# Shaping a minibinder for a DUF1330 protein

Our target is a bacterial DUF1330 domain-containing protein: MTAPAYLLVEMKISDPERYKQYMAEAPAAVKAAGGEYLVRGGRHECLEGDWNPARVAMLRFPSYEAAKSFYDGQMYRAARVHRQDATDYFNMVLVEGVDAPV

We start from this 93-residue minibinder: GKQLVTLEVGGEEYSFTREFDTPEEARDFILEFLEKVKEENKKNLGEKRKVKLTVVYNGKKSDFKMDEPIDDPVMIADIFHDYIDLFKEKNDN

Here is the predicted structure of the unmutated complex.
């Protein structure tokens, strides 16, 4: 059994009209790699510390290798072009999960 | 304020226009609508169709167009939810 992996994503969208092409194309790349969205711009708040993102996404993949293949793959590379210059920042961190959540 | 949402699939072959209080209510209605379109088109699920969402909020309007098969209504509804939510966020007073 392979541990799942997660993408933790934060962004501040400066050009929503340009960004919508990324919104339209990225989910297909996620699905093709066996991934799923767990958080998608949902309500959030900073409960402690200084991290206060504008907008958050979280994705789960069946393995760390699947998530890397998604990111490096041609489908996502094509989608990713559409968010260039459409955000003030876009930070994405890949994290390996545990086999059984507690 | 309320969001006025229009969804068109295959041009005007399948469409609705309706106001919603929240992006989540819009998403749920869009999903239900697309599930009915999928059921009526079981023989042609792999064929791409023109899908157009129009949102009006606080006097501002935006269109979101895709050319997608309707075999995954959840994915399409979630894309539109994400955009409706972002559009509301950027145009709230």
């Amino acid at each position: 059994m392979t541990a799942p992996a997660y993408l933790l994503v934060e962004m501040k969208i400066s050009d929503p009209e340009r960004y919508k092409q990324y919104m339209a194309e990225a989910p297909a790349a996620v699905k093709a790699a066996g991934g799923e969205y767990l958080v998608r711009g949902g309500r959030h708040e900073c409960l402690e510390g200084d991290w206060n993102p504008a907008r958050v996404a979280m994705l789960r993949f069946p393995s760390y290798e699947a998530a890397k293949s998604f990111y490096d793959g041609q489908m996502y590379r094509a989608a990713r072009v559409h968010r260039q210059d459409a955000t003030d920042y876009f930070n994405m961190v890949l994290v390996e999960g545990v086999d059984a959540p507690v | 304020g309320k969001q006025l949402v229009t969804l068109e699939v295959g041009g005007e072959e399948y469409s609705f226009t309706r106001e919603f209080d929240t992006p989540e209510e819009a998403r749920d209605f869009i999903l239900e609508f697309l599930e009915k379109v999928k059921e009526e088109n079981k023989k042609n699920l792999g064929e791409k169709r023109k899908v157009k969402l129009t949102v009006v909020y606080n006097g501002k309007k935006s269109d979101f167009k895709m050319d997608e098969p309707i075999d995954d209504p959840v994915m399409i509804a979630d894309i539109f939810h994400d955009y409706i939510d972002l559009f509301k966020e950027k145009n709230d007073n």

The site has a helical stretch, where the target presents K20, M23, A24 and P27, and neighboring strands carrying I13, R40 and R55. The binder meets it mainly with its fourth strand and second helix. None of these binders has been made or tested, so every structure and outcome is a prediction. Each candidate puts replacements into the best design so far and is compared with it.

## 1. Y83R and L86M

Against the target, Y83R with L86M makes for a far worse predicted binder. Beforehand, binder Y83 rests on target K20 and M23, and binder L86 on target I13, P16, M23 and R55. The candidate cannot be placed reliably, so we have no new contacts to read. A positive charge beside target K20 may be unwelcome. We keep the starting design.

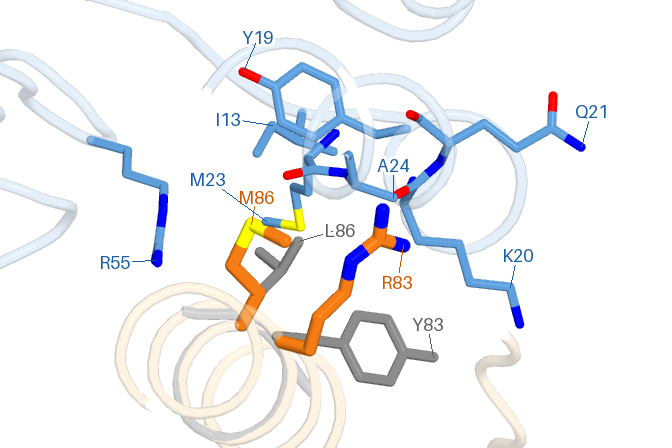
Y83R and L86M are overlaid on the earlier pose, with old side chains gray, new ones orange, and target residues including I13, K20, M23 and R55 blue. These views use one predicted model apiece and draw its polar contacts as dashes; the text follows the consensus of the predictions, so the two can differ.

## 2. F64L and K90R

Applied to the starting design, F64L with K90R is predicted to disfavor binding. Both positions keep their partners, but binder Y83 loses target M23, and binder D85 loses its salt bridge to target R55. Even conservative replacements may shift the fit elsewhere, and we take neither forward.

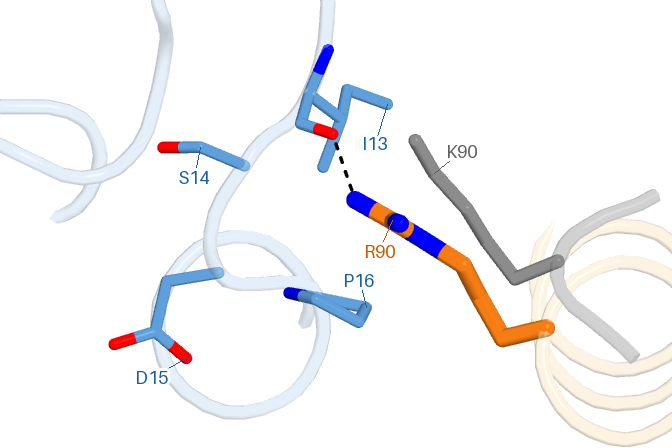
K90R appears beside target I13, S14, D15 and P16.

## 3. F64I and K90L

If the binder takes on F64I and K90L, its predicted engagement is greatly enhanced. Binder I64 sits against target K20 and A24, as the phenylalanine did. Binder L90 keeps target P16 but gives up the lysine's hydrogen bond to the backbone of target I13, while binder Y83 loses target M23.

The contacts alone don't explain the gain; perhaps these aliphatic side chains simply fit better. This becomes the best design so far.

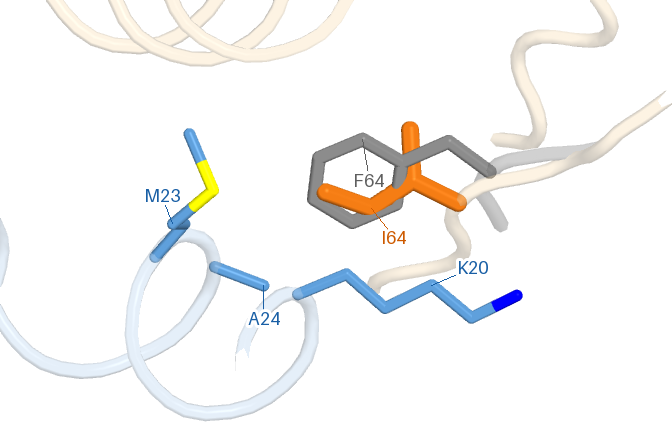
F64I is shown with target K20, M23 and A24.

## 4. S62P and D82E

S62P with D82E gives a much poorer predicted binder, with no dependable placement, so we drop it. In the best design so far, binder S62 hydrogen-bonds to target E17, and binder D82 forms salt bridges with target R40 and R55. Glutamate keeps the charge, whereas proline removes a hydroxyl and tends to disrupt strands. That makes proline the likelier cause, though this pair cannot prove it.

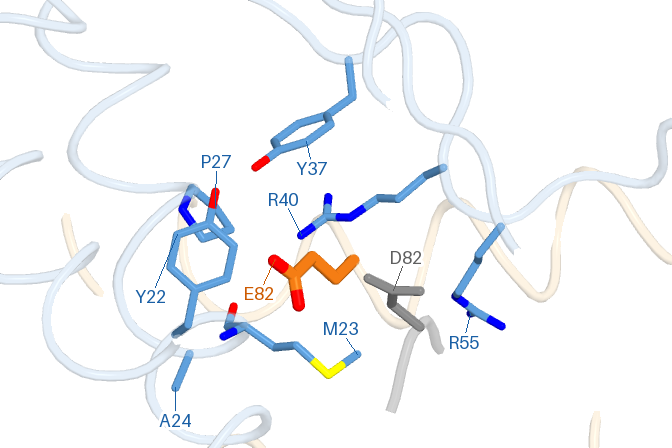
D82E is overlaid on the earlier pose, near target M23, Y37, R40 and R55.

## 5. I64V and Y83F

Together, I64V and Y83F strongly disfavor modelled binding. Binder I64 and Y83 both lean on target K20, and the candidate yields no trustworthy pose for comparison. Only a methyl group and a hydroxyl are removed, which suggests that at least one matters to the fit. We retain I64 and Y83.

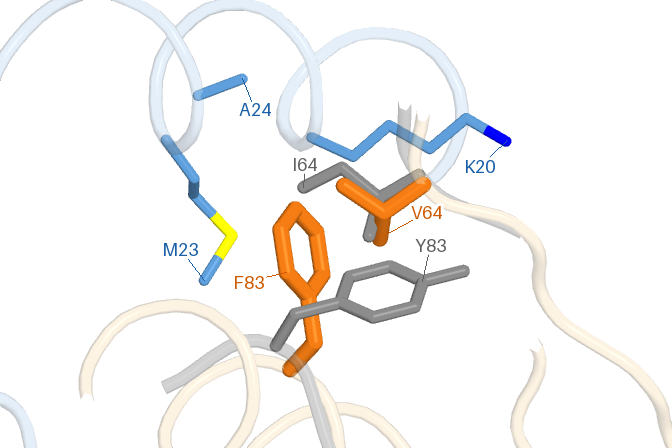
Y83F and I64V are superimposed on the earlier pose, with target K20, M23 and A24.

## 6. D82R and L86Y

With D82R and L86Y, engagement is expected to be severely impaired. Again, no convincing complex emerges. Arginine puts a positive charge where the binder's aspartate paired with target R40 and R55, so repulsion is plausible. Tyrosine may also crowd the leucine's place by target I13 and M23. Neither is kept.

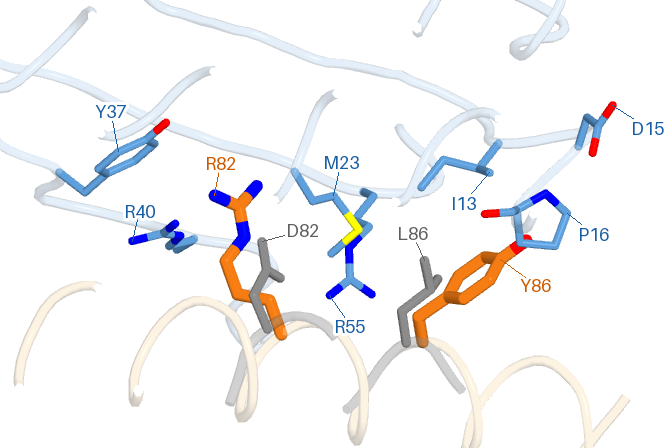
D82R and L86Y are laid onto the earlier pose, near target I13, M23, R40 and R55.

## 7. F29Y and I79T

F29Y with I79T makes for a better predicted binder. Position 29, in the binder's first helix, has no lasting target contact before or after. In the second helix, I79 touched target A24 and P27; threonine keeps P27 and adds a hydrogen bond to target R40. Elsewhere, binder M66, D72 and Y83 gain packing against target A24, K31 and M23, respectively.

Threonine, with a methyl and a hydroxyl, may suit this border between nonpolar and charged surface, though we cannot exclude a contribution from F29Y. Both go forward.

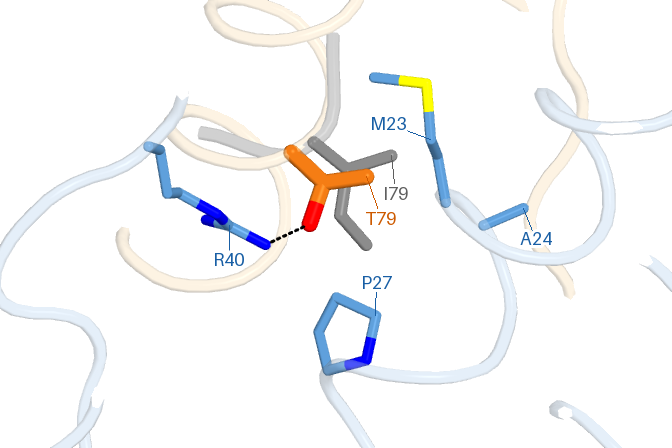
I79T is shown among target M23, A24, P27 and R40.

## 8. D72Y and D82W

Applied to our new best design, D72Y with D82W heavily disfavors predicted binding. In a binder loop, Y72 still touches target K31 but lacks the aspartate's salt bridge. Binder W82 lies against target Y37 and R40, giving up the salt bridges to R40 and R55. Aromatic bulk seems a poor substitute for charge pairing here, and we discard the pair.

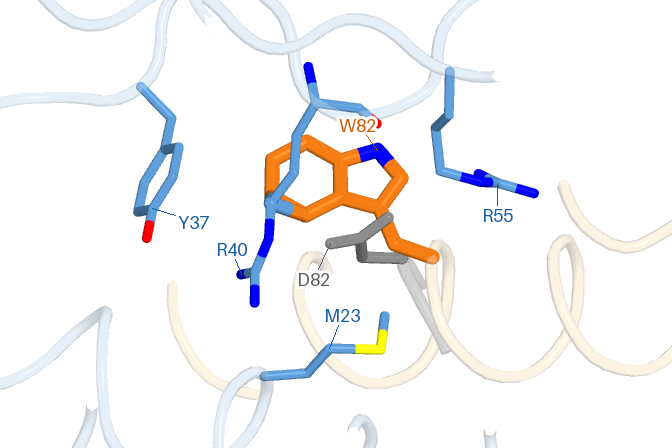
D82W appears with target M23, Y37, R40 and R55.

## 9. D85E and L86F

If the binder adopts D85E and L86F, its modelled engagement is impaired. Binder position 85 stays marginal, grazing target R40 instead of G41 and R55. Binder F86 keeps target I13 and M23 but trades R55 for P16, and binder S62 loses its hydrogen bond to target E17. The larger ring may nudge the binder out of position. We keep neither.

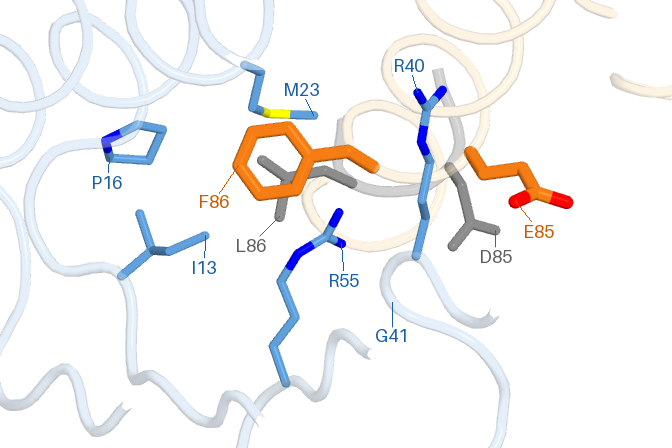
L86F and D85E are drawn with target I13, P16, M23, R40, G41 and R55.

## 10. M75E and T79I

M75E with T79I yields a worse predicted binder. Binder position 75 leaves target P27 and K31 for a salt bridge with R40, while restoring isoleucine at 79 removes the hydrogen bond to that arginine. Binder D85 gains a salt bridge to target R55, and binder D72 loses packing against target K31. The new charge pairs apparently don't repay the losses, so M75 and T79 stay.

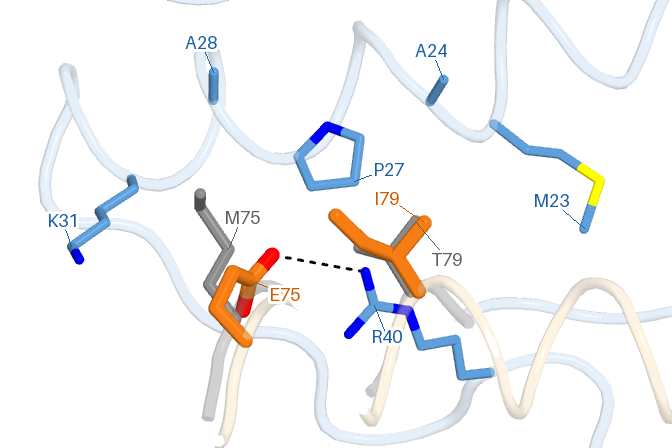
T79I and M75E are shown near target A24, P27, K31 and R40.

## 11. K65W and M66V

K65W with M66V is roughly neutral for predicted binding. On the binder's strand, K65 only brushes target A24, and the much larger tryptophan merely skims Q21 and A24. Binder V66 touches target A24 as methionine did, although binder D72 loses packing against target K31. This edge seems to tolerate changes in size, but the best design so far stands.

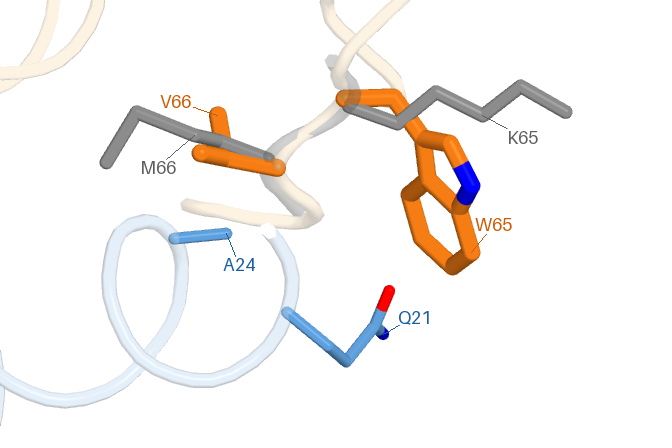
M66V and K65W appear beside target Q21 and A24.

## 12. K65E and D82E

With K65E and D82E, engagement is expected to be enhanced. Binder E82 keeps the aspartate's packing against target M23 and R40 and its salt bridges to R40 and R55. Binder position 65 still only grazes target A24.

The contacts don't reveal the reason. The longer acid may reach the arginines more comfortably, or the charge reversal may suit a site rich in positive residues. We carry both forward, and our suspicion of the proline in candidate 4 grows.

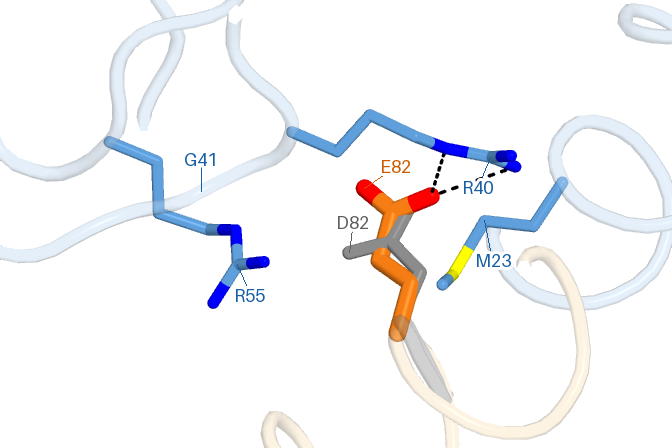
D82E is drawn with target M23, R40, G41 and R55.

## 13. D71N and D78V

D71N with D78V makes for a far weaker predicted binder. Binder position 71 loses a faint contact with target K31, and position 78 remains at the fringe of target R40. Elsewhere, binder E82 loses its salt bridge to target R55, while binder M75 and T79 come away from target K31 and P27, respectively. Peripheral acids may help orient the binder, and we leave them in place.

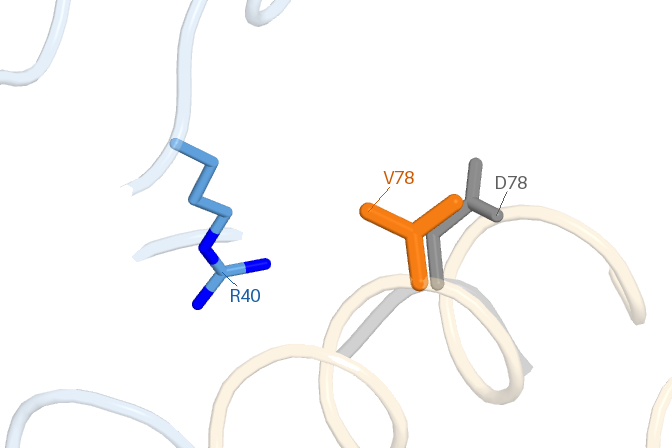
D78V is shown beside target R40.

## 14. E65Q and E82Y

Applied to the best design so far, E65Q with E82Y disfavors computed binding. Binder position 65 still just brushes target A24. Binder Y82 spreads across target M23, R40, G41 and R55 but cannot form glutamate's salt bridges. Binder D85 now pairs with target R55, and binder T79 loses target P27. Broader packing apparently fails to replace the missing charges, so we pass on both.

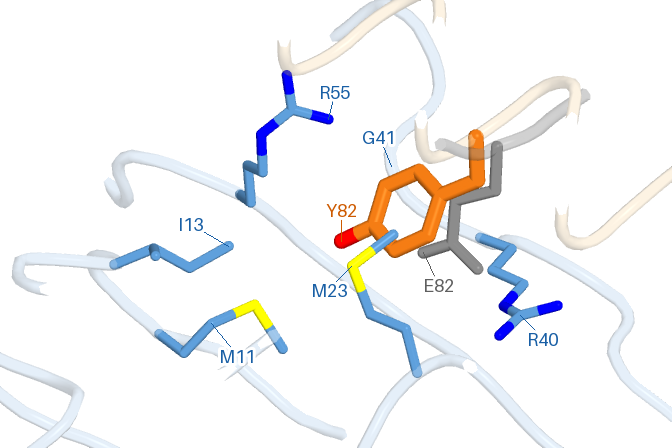
E82Y appears among target M11, I13, M23, R40, G41 and R55.

## 15. D63E and L90S

If the binder takes on D63E and L90S, its predicted engagement suffers. Binder position 63 hydrogen-bonds to target K20 through its own backbone, and that bond survives. Binder S90 hardly reaches target P16, where leucine packed, and binder T79 loses target P27. Lost nonpolar contact is a reasonable explanation. We keep D63 and L90.

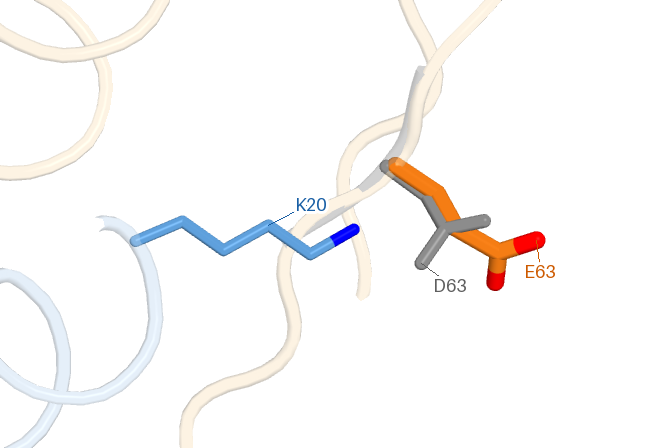
D63E is shown with target K20.

## 16. E68Q and E82M

E68Q with E82M produces a much worse predicted binder. Binder M82 preserves packing against target M23 and R40 without the salt bridges, and binder position 68 loses its light touch on target A24 and A28. Again, binder D85 picks up target R55 while binder T79 loses target P27. Removing negative charge looks costly, though we cannot divide the blame. Neither goes forward.

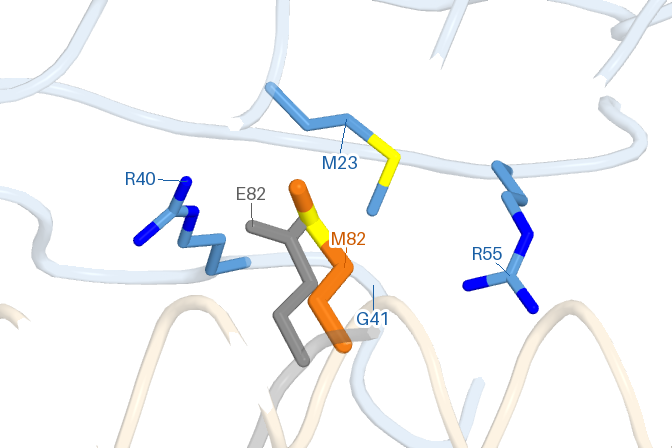
E82M is drawn beside target M23, R40, G41 and R55.

## 17. M66E and L86I

M66E with L86I is predicted to disfavor binding sharply. Binder position 66 still meets target A24, and position 86 still meets target I13, M23 and R55. Elsewhere, binder M75 trades target K31 for Y37, binder T79 loses target P27, and binder D85 pairs with target R55. A charge against alanine, or a beta-branched residue in the helix, might disturb the fit. We set the pair aside.

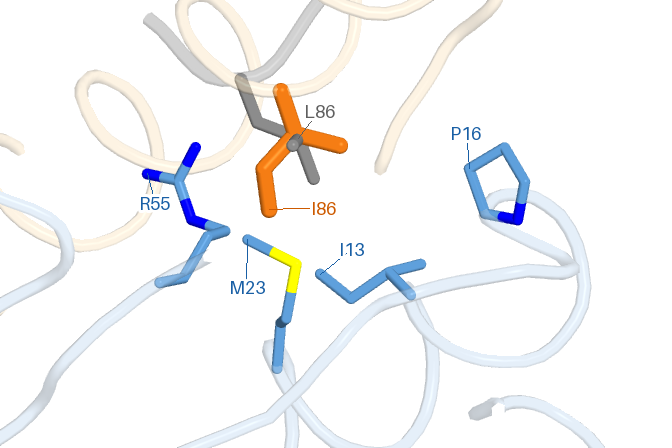
L86I appears with target I13, P16, M23 and R55.

## 18. E65D and D71T

With E65D and D71T, modelled engagement is greatly impaired. Binder positions 65 and 71 lose their glancing contacts with target A24 and K31. Binder T79 also loses target P27, and binder E82 its salt bridge to target R55. The local changes hardly explain so large a drop, but candidate 13 also removes binder D71 and loses that bridge, hinting at an indirect role. We keep neither replacement.

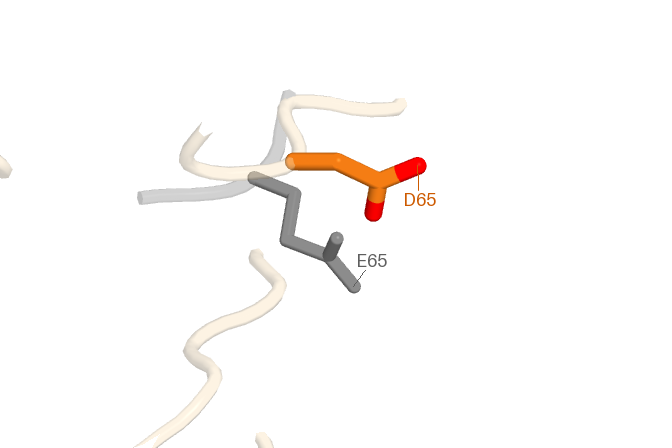
E65D is shown with the old binder laid onto the new pose and no target residue close enough to draw.

## What this target wants from a binder

Our best design overall is candidate 12: GKQLVTLEVGGEEYSFTREFDTPEEARDYILEFLEKVKEENKKNLGEKRKVKLTVVYNGKKSDIEMDEPIDDPVMIADTFHEYIDLFKELNDN

It carries F29Y, F64I, K65E, I79T, D82E and K90L, and is predicted to bind far better than the start.

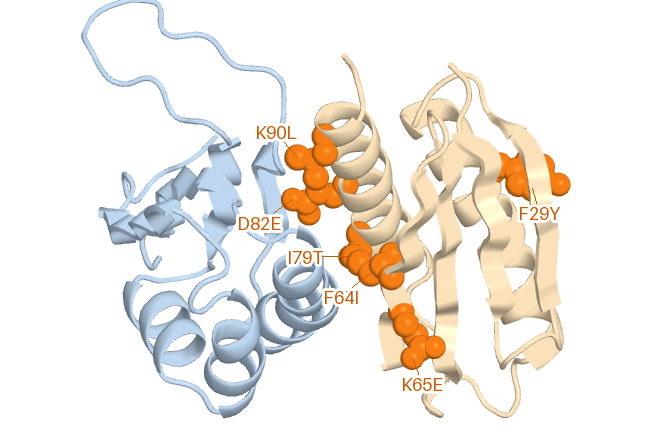
The final complex shows the target in pale blue and the binder in pale orange, with side chains that differ from the start as orange spheres.

The predictions favor acids facing the target's positive residues: binder E82 at target R40 and R55, binder E89 at target R55, and binder D72 at target K31. The favored design also has hydrogen bonds from binder S62, the D63 backbone and T79 to target E17, K20 and R40, respectively.

Alongside these, the predictions favor closely fitted, largely nonpolar side chains. Binder I64, M66 and Y83 cover the target's K20, M23 and A24 patch, and binder M75 meets target P27 and K31. Binder L86 sits against target I13, M23 and R55, with binder L90 on target P16.

Because the replacements come in pairs, advice on single positions remains an inference. On the binder, the predictions argue against proline at 62, a non-acidic residue at 82, trimming 64 and 83 together, exchanging the leucine at 86, and stripping peripheral acids such as D71. They favor keeping charge pairing and packing together over trading one for the other.